The target is cytochrome c from Pseudomonadota.

Target sequence: MNPSHHRLATDSLMALAGLALLALPTPSSAAPNHPDPRQSLGFTPEEQAIFLGDMRHMLGSVQQILRGIADDDREMIIAAAQRSGNRMARNTPESIRAKTPPEFRAIGGPMHLAFEEIAVRAEVDPLEDITAMTAEAMNQCMACHAQFRVD

Starting binder sequence: MDRRLLRAQLQLMMYYPFDDEEIRKALKEVMEEFGISVEDLIAILRERKERADPEDREGIERLIRILEEIRSE

All structures and binding outcomes described here are computed rather than measured.

In silico, the L12V variant's affinity falls far below that of the starting design. L12, in the binder's first helix, rests against target N86 and G109. Valine keeps G109, touches L113 and hydrogen-bonds to N86 through its backbone, but binder A8 loses target E116 and binder Y16 loses its hydrogen bond to the G109 backbone. A side chain branched so close to the backbone may seat this helix poorly. Leucine stays.

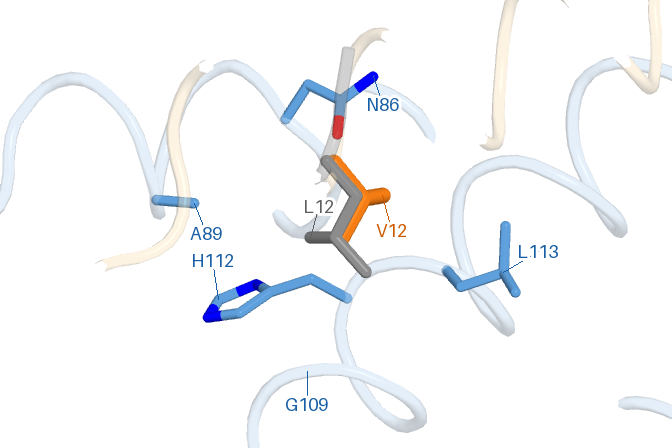
L12V is shown with the old side chain in gray, the new one in orange, and target N86, A89, G109, H112 and L113 in blue. In every panel, a dashed line is a polar contact in that particular model; the description keeps to bonds found in a majority of the models.

For Q9H, the computed call is better binding. Glutamine at this first-helix position only packs against target L113, whereas histidine keeps that contact and adds a hydrogen bond to E117. Binder L5 also reaches target R121. Pairing a polar ring with an acidic side chain plausibly supplies the gain. Binder Y16 loses its bond to G109 here too, so that loss alone is unlikely to explain L12V. Q9H becomes the current lead.

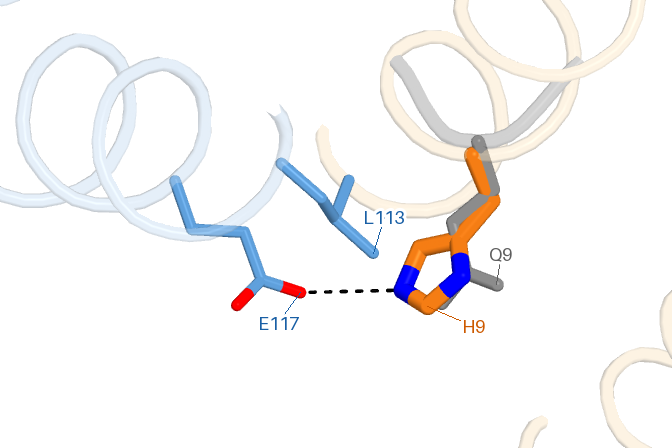
Q9H is shown beside target L113 and E117.

Predicted affinity following A8R/P17A, with the current lead as reference, decreases sharply. In the first helix, R8 retains alanine's contacts with target N86 and E116, adds a salt bridge to E116 and reaches V120. In the following loop, A17 keeps proline's contacts with target R97 and R105. However, the H9 bond to target E117 and the L5 contact with target R121 both disappear. Arginine may displace the helix, or losing proline may loosen the loop; the two effects cannot be separated. Neither mutation is kept.

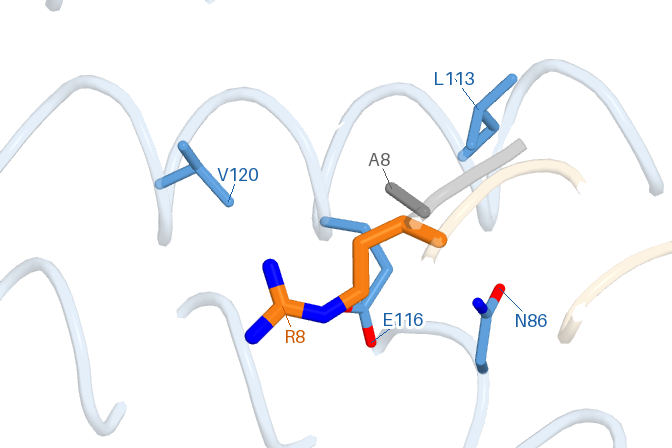
A8R is shown with target N86, L113, E116 and V120.

What Q11R does, according to the prediction, is reduce binding. Q11 in the first helix lies against target N86, which arginine hardly reaches. Binder L5 also loses target R121, and binder L12 loses target L113. A long, positive side chain may be unwelcome near the target's R87 and R90, although no direct contact shows this. Glutamine stays.

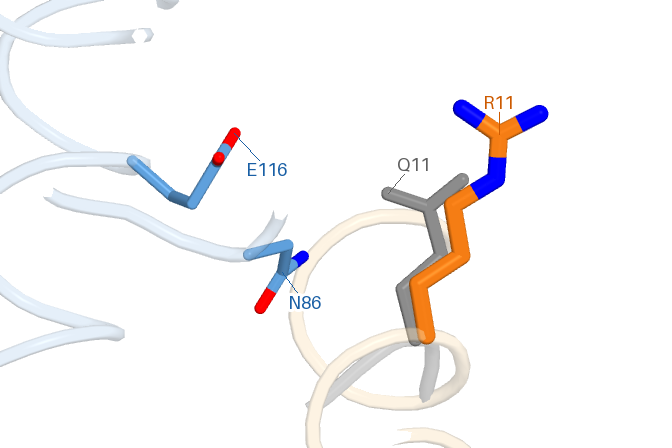
Q11R is shown near target N86 and E116.

As modelled, L12N/D19T renders the binder stickier toward the target. Where leucine only packs, N12 hydrogen-bonds to target N86 and the G109 backbone while still touching L113. In the loop, T19 gives up aspartate's salt bridge to target R105. Binder P17 loses its backbone bond to R105, F18 shifts from R105 to G109, and Y15 leaves target A89. A small amide suits a site lined with polar groups, so N12 is the likelier source of the gain, but it is not tested alone. Both mutations join Q9H in the current lead.

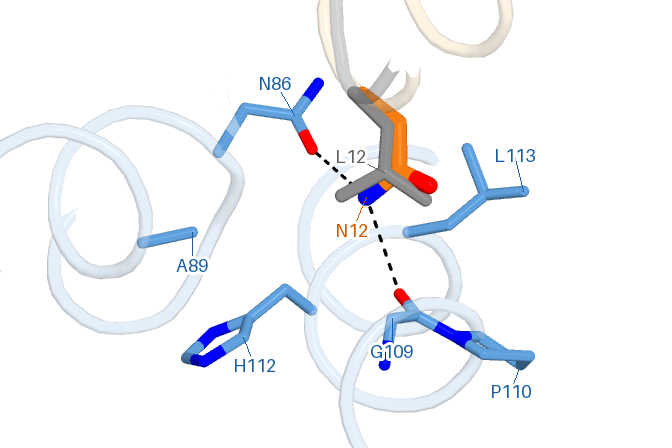
L12N is shown among target N86, A89, G109, P110, H112 and L113.

In silico, the P17Y/F18Y variant's affinity is on par with the current lead. In the loop, proline touches only target R97, while Y17 also spreads over T92, T100 and R105. Y18 lies on target G109 as phenylalanine does. Binder Y16 gains target A89, but Y15 loses its backbone bond to target R97, which may offset the wider packing. The pair is not carried forward.

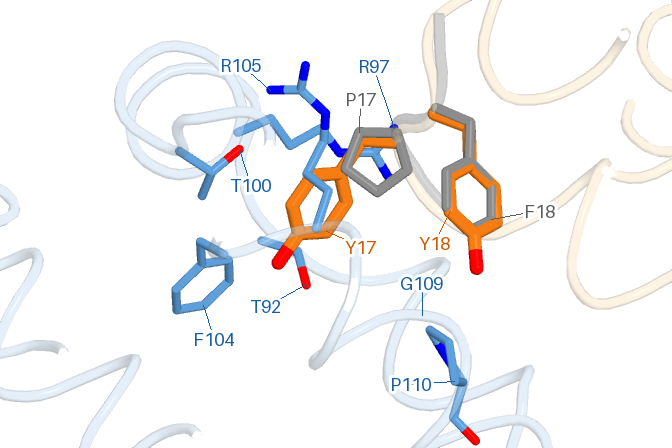
P17Y/F18Y is shown with target T92, R97, T100, F104, R105, G109 and P110.

For A8V, the predicted call is no real difference. Valine preserves alanine's backbone hydrogen bond to target N86 and its packing on E116, and binder M1 picks up target V120. The position appears to have room for a slightly larger nonpolar group without rewarding it. Alanine stays.

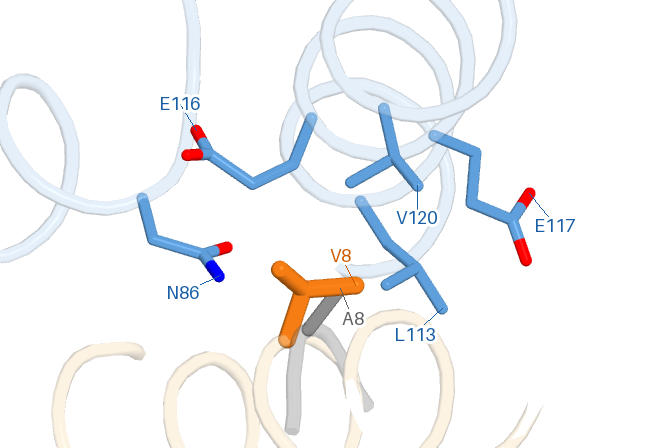
A8V is shown with target N86, L113, E116, E117 and V120.

Computed affinity following L5Q/Y16D drops far below that of the current lead. In the lead, first-helix L5 packs against target E117, V120 and R121, and loop residue Y16 covers R105, G108, G109 and H112. The variant cannot be placed on the target with confidence, so its contacts are unknown. Swapping two large packing groups for polar or charged ones probably removes important anchors, though either mutation could account for most of the loss. Both are dropped.

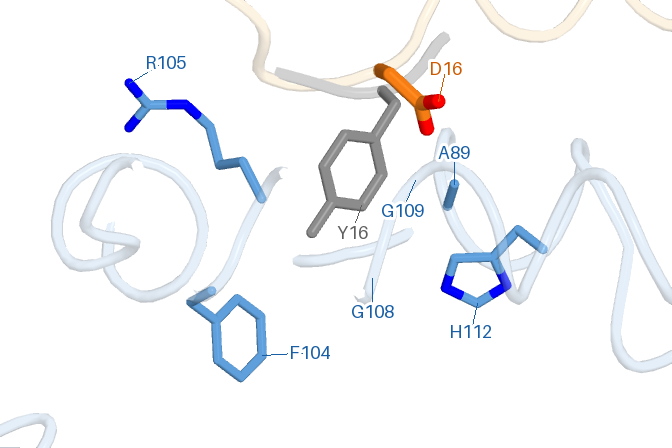
Y16D is laid onto the earlier design's pose, with target A89, F104, R105, G108, G109 and H112.

E29Q is expected to leave binding essentially as it was. Position 29 is in the binder's second helix, and neither glutamate nor glutamine makes a lasting contact with the target. Removing a charge away from the interface seems to matter little, and the current lead is unchanged.

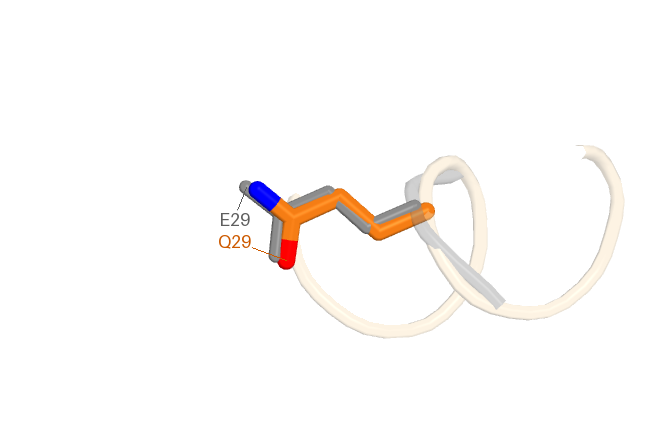
E29Q is shown with no target residue close enough to draw.

In the model, G59A makes the binder neither more nor less sticky toward the target. Neither residue at this fourth-helix position touches the target consistently. Elsewhere, binder Y15 regains target A89 and binder D53 forms a salt bridge with target R90. Alanine generally favors a helix more than glycine does, but neither that nor the added contacts yields a predicted benefit. The mutation is set aside.

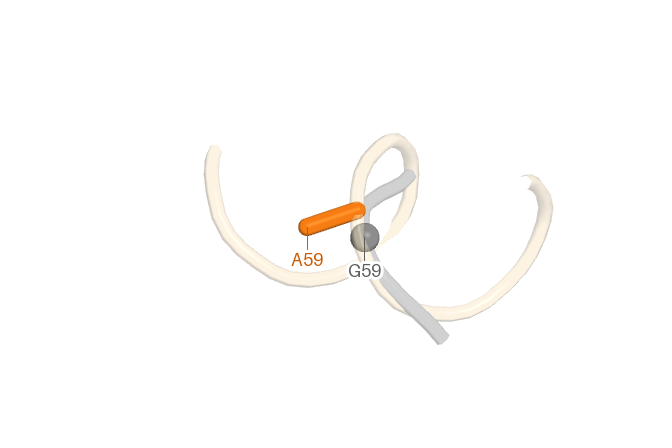
G59A is shown with no target residue within drawing range.

In silico, the F18Y variant's affinity matches that of the current lead. Both rings pack on target G109 from the binder's loop, and the added hydroxyl finds no partner. This agrees with P17Y/F18Y and suggests that the two rings are interchangeable here. Phenylalanine stays.

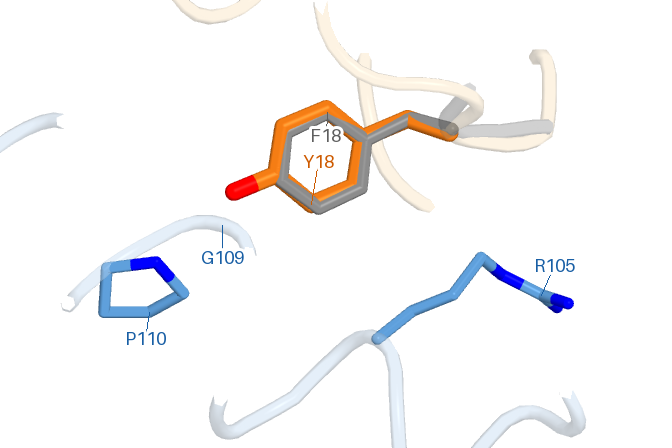
F18Y is shown beside target R105, G109 and P110.

For Y15F, the computed call is no appreciable change. Y15, at the end of the first helix, packs on target N86, R87 and R90, hydrogen-bonds to R90, and bonds to R97 through its backbone. Phenylalanine loses only the R90 hydrogen bond, so the hydroxyl appears dispensable. The current lead keeps tyrosine.

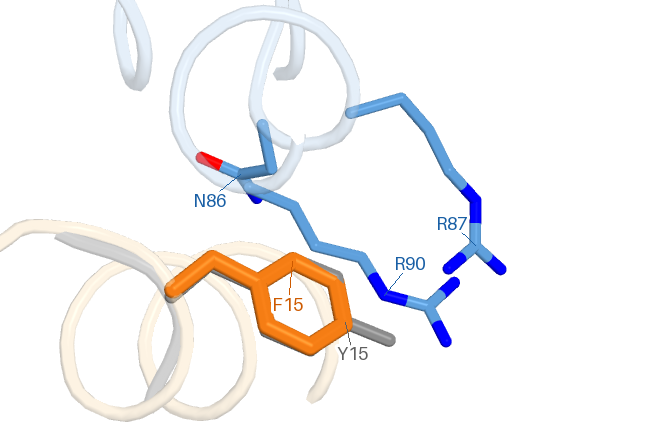
Y15F is shown against target N86, R87 and R90.

Predicted affinity following Q11S/Y15M is maintained relative to the current lead. Serine gives up glutamine's hydrogen bond to target N86 and only grazes that residue. Methionine, like phenylalanine, loses the R90 hydrogen bond but keeps the packing on target N86, R87 and R90 and the backbone bond to R97. Position 15 therefore seems to accept a large nonpolar side chain without a ring. Neither mutation is adopted.

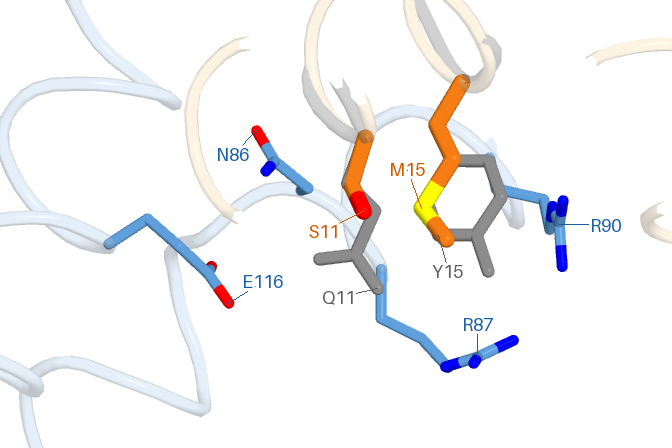
Q11S/Y15M is shown with target N86, R87, R90 and E116.

What A8V/E29Q does, computationally, is leave binding about the same. V8 again holds alanine's contacts with target N86 and E116, binder M1 again reaches target V120, and Q29 remains off the interface. Two mutations that are neutral separately are also neutral together, and the current lead stands.

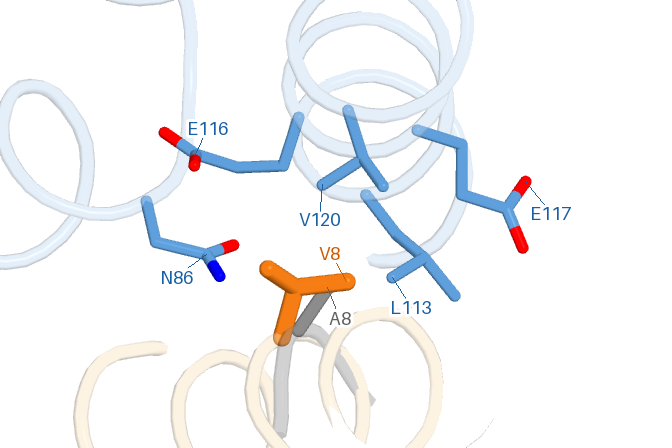
A8V is shown among target N86, L113, E116, E117 and V120.

As modelled, P17Y/M31I leaves the binder about as sticky toward the target as the current lead. Y17 again extends proline's contact with target R97 to T92, T100 and R105, while binder Y16 gains A89 and Y15 loses its backbone bond to R97. Position 31, in the second helix, has no stable target contact with either residue. The same exchange appears in P17Y/F18Y, which points to Y17 as its cause. The pair is not kept.

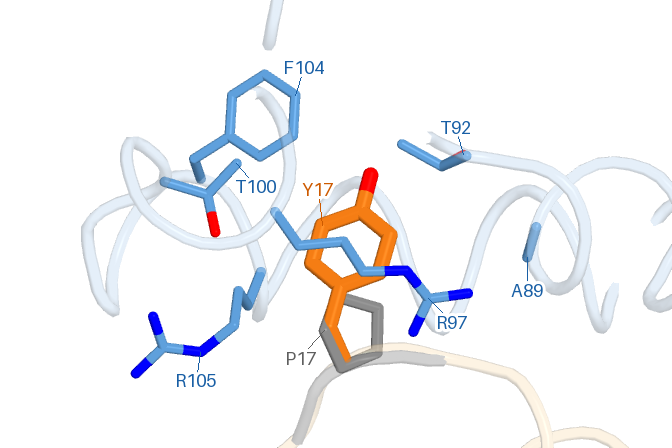
P17Y is shown with target A89, T92, R97, T100, F104 and R105.

In silico, the Q11Y variant's affinity is comparable to that of the current lead. Tyrosine loses glutamine's hydrogen bond to target N86 and scarcely touches it, while binder F18 regains target R105. Serine, tyrosine and arginine all largely give up N86, yet only arginine comes with a predicted loss. Its charge is a likelier cause than its bulk or the missing contact, although it was tested on an earlier lead. Glutamine stays.

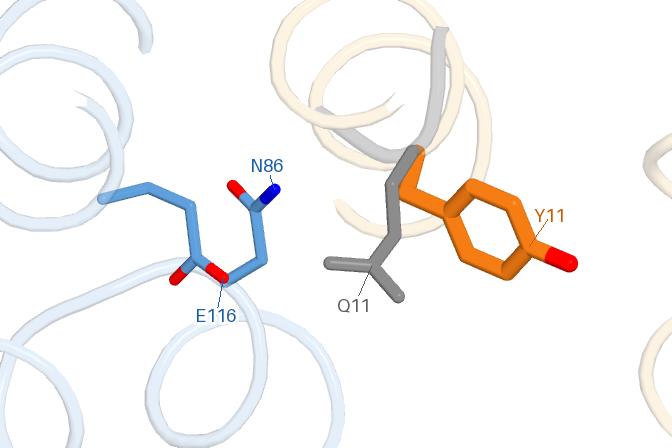
Q11Y is shown near target N86 and E116.

The best design overall carries Q9H/L12N/D19T. It is predicted to bind better than the starting design, with a confidently modelled interface.

Final binder sequence: MDRRLLRAHLQNMMYYPFTDEEIRKALKEVMEEFGISVEDLIAILRERKERADPEDREGIERLIRILEEIRSE

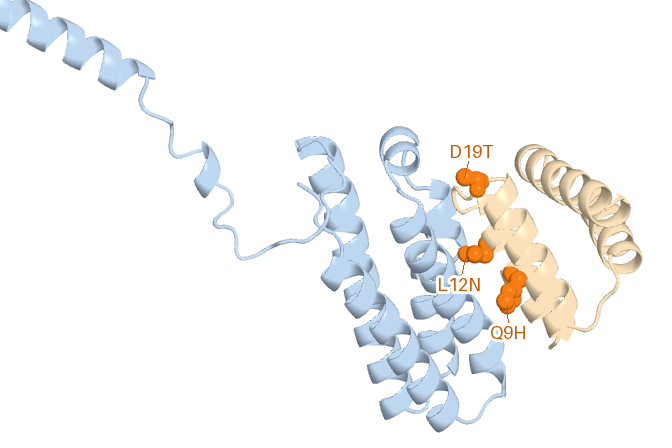
The final complex is shown with the target in pale blue, the binder in pale orange and the side chains that differ from the start as orange spheres.

The predictions favor a binder whose first helix and following loop combine packing with well-placed hydrogen bonds. They favor histidine at binder position 9, facing target L113 and E117, and asparagine at 12, bridging target N86 and the G109 backbone, though N12 is only seen together with T19. L5 against target E117, V120 and R121, and Y16 across target R105, G108, G109 and H112, are best kept as large packing residues. Position 8 suits alanine or valine, position 15 accepts tyrosine, phenylalanine or methionine, 17 takes proline or tyrosine, and 18 takes phenylalanine or tyrosine. Salt bridges from binder R4 to target E123, binder E22 to target R105, and binder E55 and D56 to target R90 complete the modelled interface, but their importance is untested.

The predictions disfavor valine at 12, arginine at 11, and the combinations A8R/P17A and L5Q/Y16D. The mutations tried at 29, 31 and 59, away from the interface, offer no computed gain, and neither does wider packing from position 17.